# Mutating a nanobody against mannose-6-phosphate isomerase

The target is a cupin superfamily mannose-6-phosphate isomerase from Actinomycetes.

Target sequence: MAYYFPGADGVERSFSGVTIRNLIAGPERTVSVAAVNLDGVHPPSISKLSDRAYYIIHGEVEVTVGSETFVASSGDAVFVPKTTRHSLVGKAEYVVVNVPPFDPSAEEAAD

Starting nanobody, numbered sequentially rather than by an antibody scheme: EVQLVESGGGLVQPGRSLTLSCAASGFSVSSYLMTWYRQAPGKQRELVAFIHNRVISYADSVKGRFTISRDNAKNSIYLQMNSLRPEDTALYYCAAINPERATFGNLGEYWGQGTQVTVSS

Folding the sequences together gives this model.
Amino acid sequence: MAYYFPGADGVERSFSGVTIRNLIAGPERTVSVAAVNLDGVHPPSISKLSDRAYYIIHGEVEVTVGSETFVASSGDAVFVPKTTRHSLVGKAEYVVVNVPPFDPSAEEAAD
Amino acid sequence: EVQLVESGGGLVQPGRSLTLSCAASGFSVSSYLMTWYRQAPGKQRELVAFIHNRVISYADSVKGRFTISRDNAKNSIYLQMNSLRPEDTALYYCAAINPERATFGNLGEYWGQGTQVTVSS
């Protein structure tokens, strides 16, 4: 089992306004970690499986979790329980942690 | 019917200022994520700025020189462009999207036809 994940080895996916670099991933682990640059919208969504934590490295995002809306900036953390609707709008670099690991099949779009 | 109509473009000397306007109809600018894009000939379309509720974002190349704003009563957004450079020469587009329908990297559901800004001696 690997314990060290160099940032340079992270699997990166980019599309307009978003760069996601997966650092710790795979169903064999208890947690996943990705680094994200967002310039736009993380659409409203619900994870059926994972609790999710965001840690803002740089920038600012408006975050909605359930019925609460707040602005998160550098050094702030946001917790999103599973089955809870959330979205982010803004320009920021952040880390996202999922427990258990991110599984795209467990994601639902939310209105 | 949704429409976005840009205006205020023109030919200006370097260092001068322009204000672009985008008038919207068919939806409320206060409910949508509103974006300015630009495209220079032979280049890819570039995000310049967006505004949604209290959140504003600028491209690094324009930060400190350009200001996006919104006037809900006139259902319009604006782009104040100061200290213009030849590199700012482009066709400037207004775009809008309901954030509920956005996807990662997609901020444009509706688009205007653009207004030309040319910065030249």

Every structure and outcome here is computed, not measured.

## Trial 1: E to I at position 100, A to W at position 102

Both mutations add hydrophobic bulk to CDR3. The starting binder has no reliable pose, so neither old residue has assignable contacts. The pair is predicted to be harmful and is dropped. The variant's placement is also uncertain, leaving no contacts to explain the result.

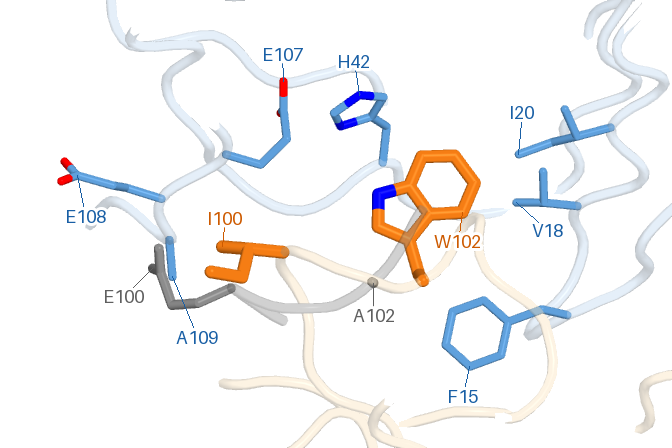
I100 and W102 (orange) replace E100 and A102 (gray) near target F15, V18 and H42 (blue), with the old binder laid onto the new pose. Here and below, any dashes link polar atoms that lie close in one sampled model; the text counts only contacts that most of the models share.

## Trial 2: P to V at position 99

P99, also in CDR3, has no defined partners either. Replacing it is predicted to be very helpful, and this variant becomes the incumbent. The binder now adopts a definite pose, with V99 against target V41 and V89. Valine plausibly suits this small hydrophobic patch while freeing the backbone from proline's ring.

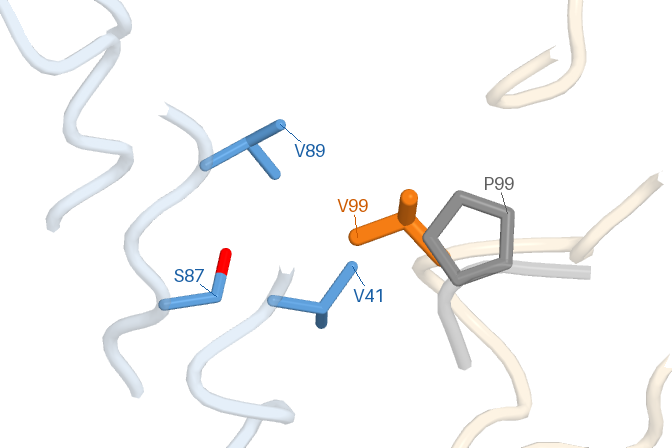
P to V at position 99, with target V41, S87 and V89.

## Trial 3: S to Y at position 57

S57 in CDR2 only grazes target D39 and K91. Tyrosine is predicted to be harmless but no improvement, so serine stays. Y57 rests against target K91, while binder I97 and F104 gain packing against target V41 and V18, respectively. Extra contacts alone need not make a better design.

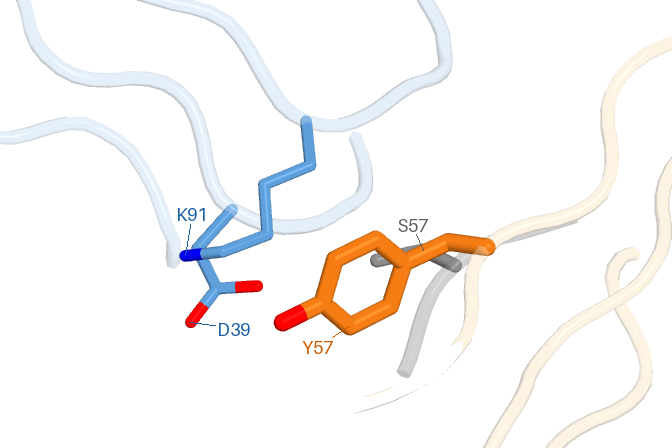
S to Y at position 57, with target D39 and K91.

## Trial 4: S to Q at position 57, F to E at position 104

While S57 makes little contact, F104 in CDR3 lies against target F15, H42 and P43. The prediction is that the pair is very harmful, and the incumbent stands. No dependable pose remains. Putting a carboxylate among those rings is the likelier cause, though glutamine's effect is not separated from it.

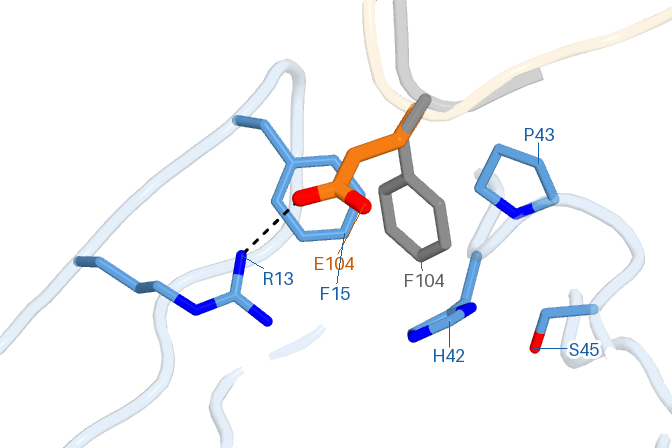
F to E at position 104, with target F15, H42 and P43.

## Trial 5: H to F at position 52, Y to H at position 58

In CDR2, H52 hydrogen-bonds to target E62 and leans on V89, while Y58 has a backbone hydrogen bond with target K91. These mutations are predicted to be harmless, about level with the incumbent, and are not kept. F52 lies against target E62 and V89, and H58 just brushes K91. Aromatic packing may offset the lost hydrogen bonds.

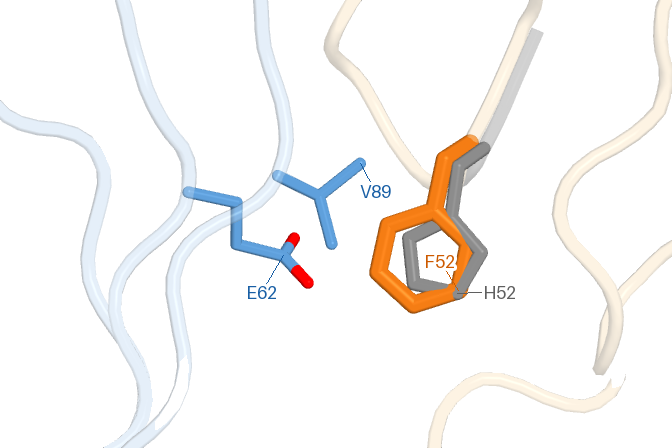
H to F at position 52, with target E62 and V89.

## Trial 6: H to Y at position 52, V to I at position 55

H52 contacts target E62 and V89, and its CDR2 neighbor V55 also sits against E62. Together the mutations are predicted to be helpful, and both enter the incumbent. Y52 keeps both partners without the hydrogen bond, while I55 spreads across target E60, V61, E62 and V71. Isoleucine's longer reach may cover these strands better, but neither mutation can be credited alone.

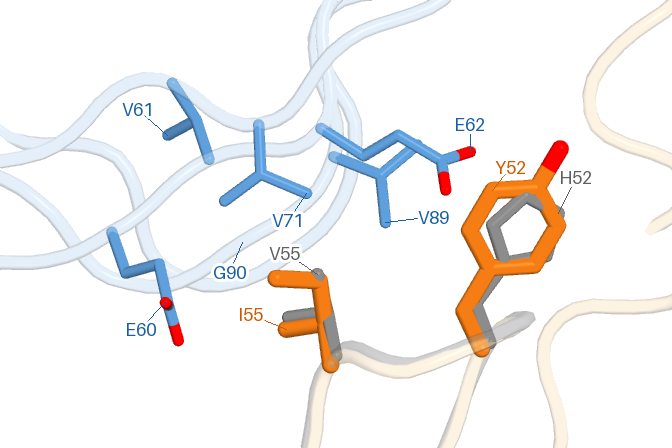
H to Y at position 52 and V to I at position 55, with target E60, V61, E62, V71 and V89.

## Trial 7: T to G at position 103

T103 in CDR3 makes only glancing contact with target P43 and A109. Glycine is predicted to be very harmful, so threonine stays. The binder loses its defined placement, which such light contacts do not explain. Perhaps the branched threonine holds the loop in shape and glycine leaves it too flexible.

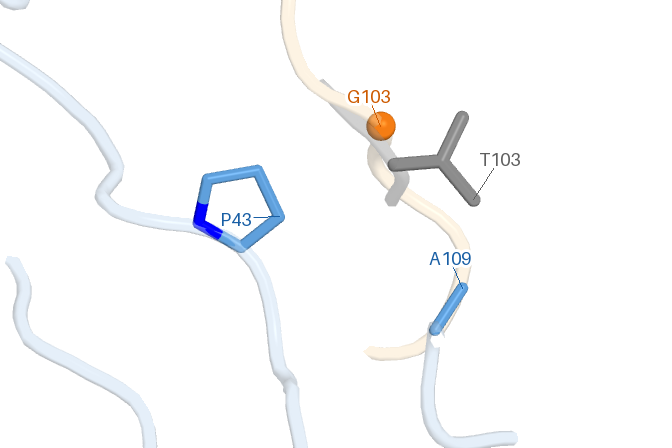
T to G at position 103, with target P43 and A109.

## Trial 8: L to E at position 33, F to N at position 50

L33 in CDR1 presses on target V41 and V89, and F50 in CDR2 covers target G40 and G90. Predicted to be very harmful, the pair is discarded. The variant has no trustworthy pose. Burying polar groups against valines and glycines probably costs them their water with little in return.

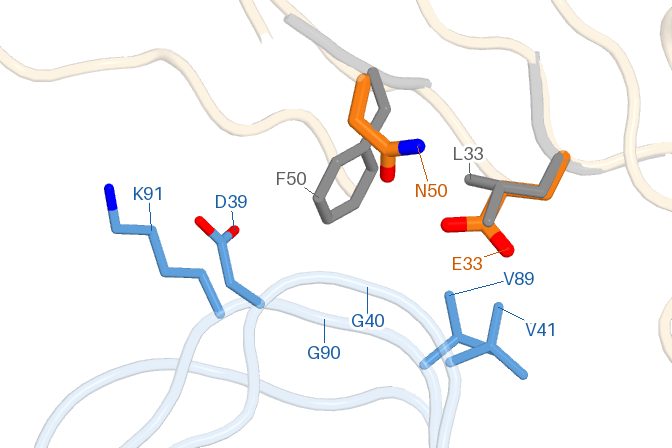
L to E at position 33 and F to N at position 50, laid onto the earlier pose beside target G40, V41, V89 and G90.

## Trial 9: F to T at position 50, F to M at position 104

Two binder rings are removed: F50 from target G40 and G90, and F104 from target F15, H42 and P43. This is predicted to be very harmful, and the incumbent is unchanged. The pose becomes uncertain. Threonine may offer too little nonpolar surface, methionine may substitute poorly for a flat ring, or both.

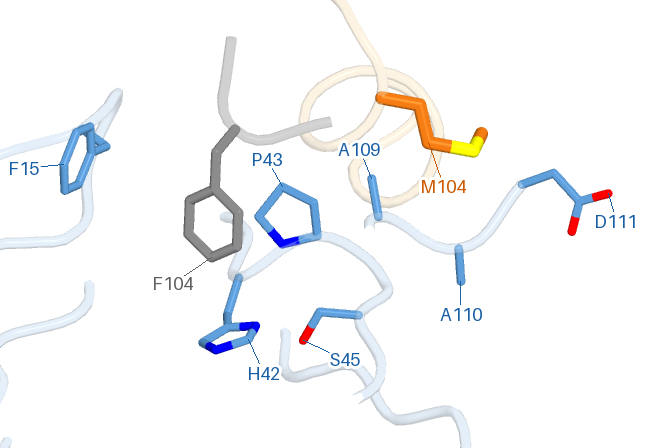
F to M at position 104, laid onto the earlier pose beside target F15, H42 and P43.

## Trial 10: F to Y at position 50, I to F at position 97

F50 sits over the two target glycines, and I97 in CDR3 lightly touches target V41. Enlarging both is predicted to be very harmful, so neither mutation is kept. No convincing pose emerges. Crowding is a reasonable guess, whether from the added hydroxyl or the new ring.

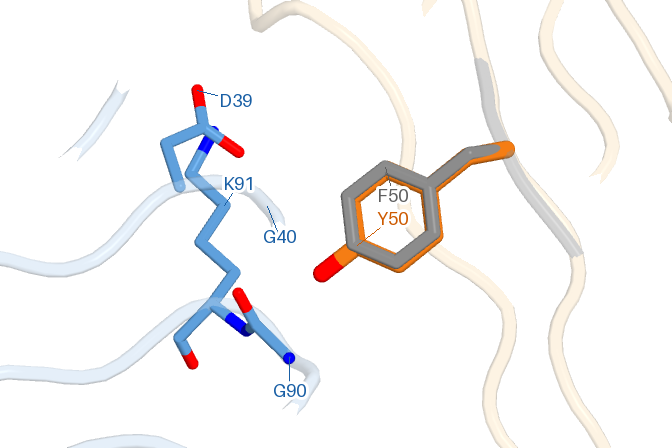
F to Y at position 50, laid onto the earlier pose beside target D39, G40, G90 and K91.

## Trial 11: L to W at position 33, I to N at position 55

L33 meets target V41 and V89, while I55 spans target E60, V61, E62 and V71. The combination is predicted to be very harmful and is rejected.

The binder moves to a different pose. W33 contacts target N22, A25, F102 and P104. N55 lies against target F5, I24 and A25, hydrogen-bonding to R29 and the backbone of L23 and A25. The move suggests that the original site cannot accommodate the bulkier residue, the more polar one, or both.

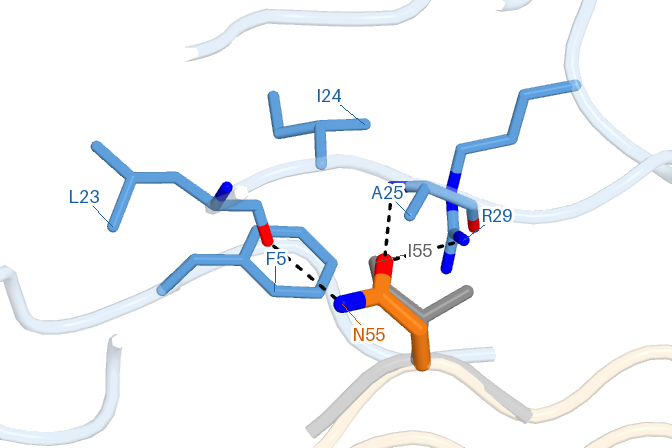
I to N at position 55, with the old binder laid onto the new pose near target F5, L23, I24, A25 and R29.

## Trial 12: F to N at position 50, E to N at position 100

F50 covers target G40 and G90, and E100 forms a salt bridge and a backbone hydrogen bond with target R85. The two asparagines are predicted to be very harmful, leaving the incumbent in place. The binder can no longer be placed reliably. Losing hydrophobic cover and a charge pair could each contribute.

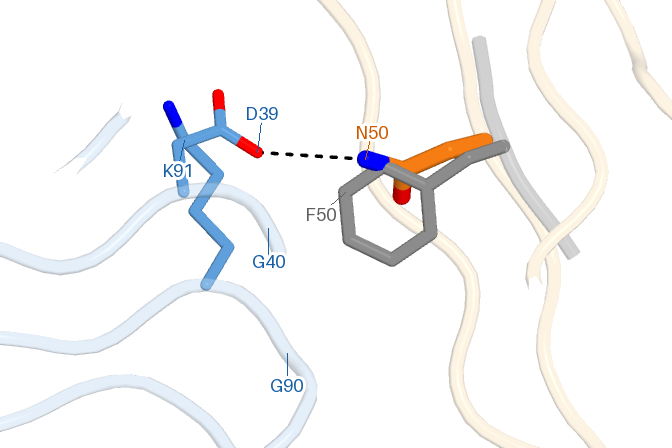
F to N at position 50, with target D39, G40, G90 and K91.

## Trial 13: I to F at position 55

I55 rests on target E60, V61, E62 and V71. Phenylalanine here is predicted to be very harmful, and isoleucine stays. F55 retains target E60 and V61 and reaches G90, but gives up E62 and V71. Since both side chains are hydrophobic, shape is the likely problem.

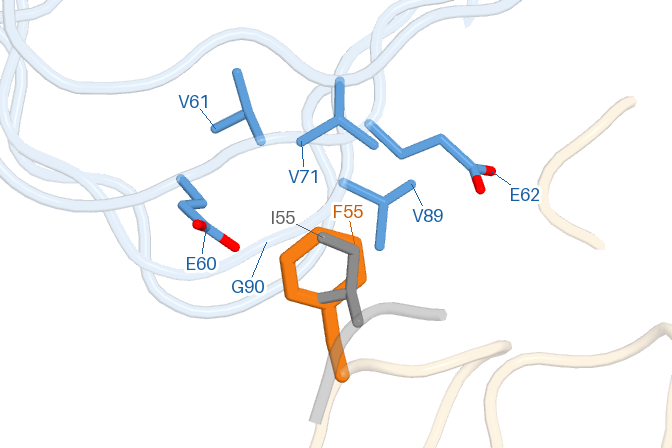
I to F at position 55, with target E60, V61, E62, V71 and G90.

## Trial 14: F to L at position 50, R to S at position 54

F50 lies on target G40 and G90, whereas R54 in CDR2 has no consistent partner. The pair is predicted to be helpful and joins the incumbent. L50 contacts target G90, and S54 skims V71. Elsewhere, binder L33, framework L47 and I97 gain packing against target G40, D39 and V41, respectively. A smaller, still hydrophobic residue may let its neighbors settle closer, although removing arginine could also matter.

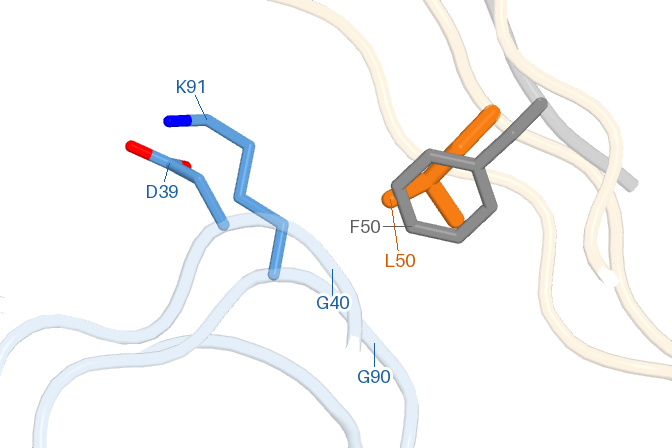
F to L at position 50, with target D39, G40, G90 and K91.

## Trial 15: V to P at position 99

V99 sits against target V41 and V89. Restoring proline is predicted to be very harmful, so valine remains. P99 touches the same valines, but binder I97 and L107 lose their packing on target V41, while binder A102 gains V41 and F104 gains V18. This suggests that proline reshapes CDR3 unfavorably.

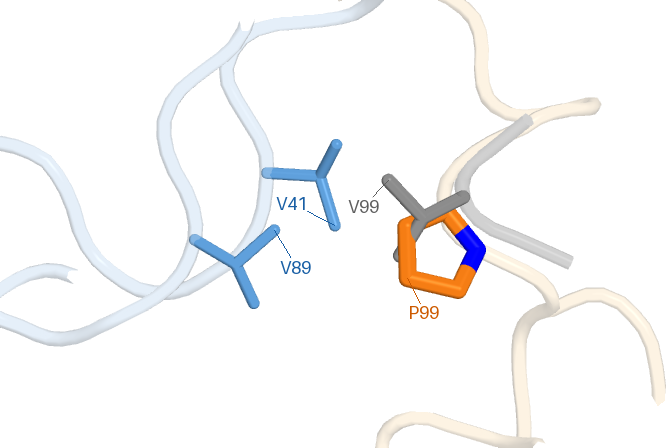
V to P at position 99, with target V41 and V89.

## Trial 16: L to F at position 50, G to N at position 108

L50 contacts target G90, and G108 in CDR3 makes no lasting contact. These mutations are predicted to be harmful and are dropped. F50 regains target G40, and N108 finds no stable partner. Binder L33, L47 and I55 lose packing against target G40, D39 and E62, respectively. That fits the ring holding its neighbors away, though an effect of N108 on the loop cannot be excluded.

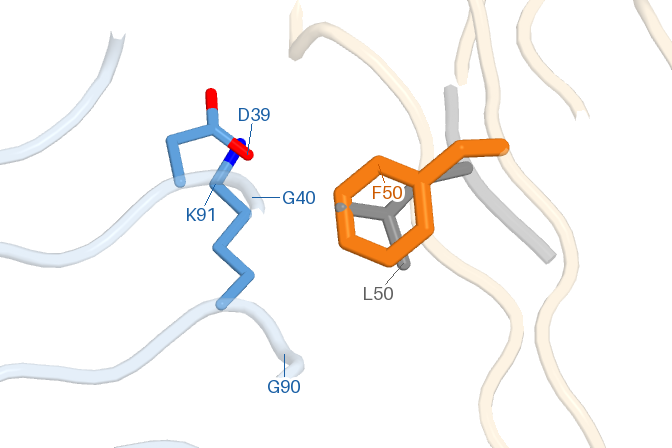
L to F at position 50, with target D39, G40, G90 and K91.

## Trial 17: V to I at position 99

This mutation adds one carbon where V99 meets target V41 and V89. It is predicted to be harmful, and the incumbent holds. I99 has the same partners, so the contacts offer no explanation. The space may simply fit valine better.

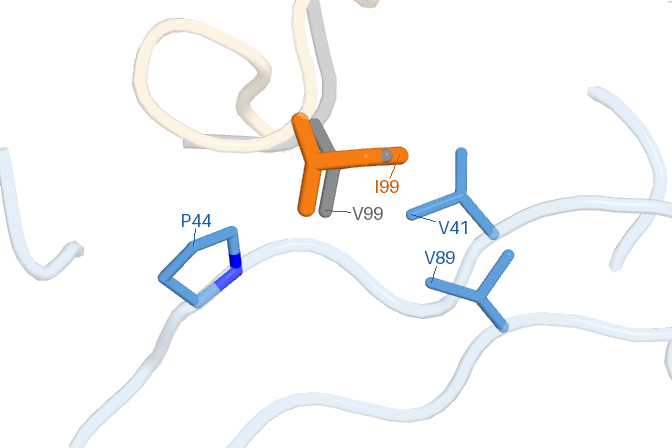
V to I at position 99, with target V41, P44 and V89.

## The final design and what the target favors

The best design comes from trial 14 and is predicted to be far better than the start. It carries F to L at position 50, H to Y at position 52, R to S at position 54, V to I at position 55 and P to V at position 99.

Final sequence: EVQLVESGGGLVQPGRSLTLSCAASGFSVSSYLMTWYRQAPGKQRELVALIYNSIISYADSVKGRFTISRDNAKNSIYLQMNSLRPEDTALYYCAAINVERATFGNLGEYWGQGTQVTVSS

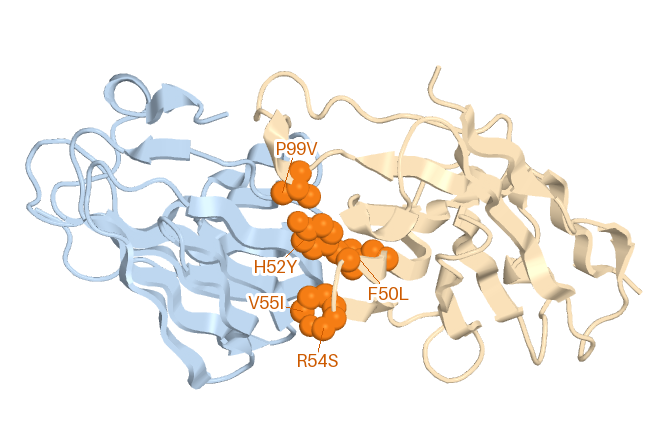
The final complex, with the target pale blue, the binder pale orange and side chains that differ from the start as orange spheres.

The predictions favor a core of moderately sized aliphatic side chains. Binder L33 and V99 cover target V41 and V89, with I97 and L107 also meeting V41. Valine at position 99 has the clearest support, beating both proline and isoleucine in single mutations. Over target G90, binder position 50 appears to prefer leucine, though all evidence there comes from paired mutations.

Around that core, the modelled interface favors a branched hydrophobe at binder position 55 and accepts an aromatic ring at 52, while binder N53 hydrogen-bonds to target E62. In CDR3, the predictions support keeping acidic E100 opposite target R85, aromatic F104 against target F15, H42 and P43, and T103 despite its sparse contacts.

They argue directly against proline at 99, glycine at 103 and phenylalanine at 55. Paired mutations also caution against polar residues at 33, 50, 55 and 104, and against large rings at 33 and 97.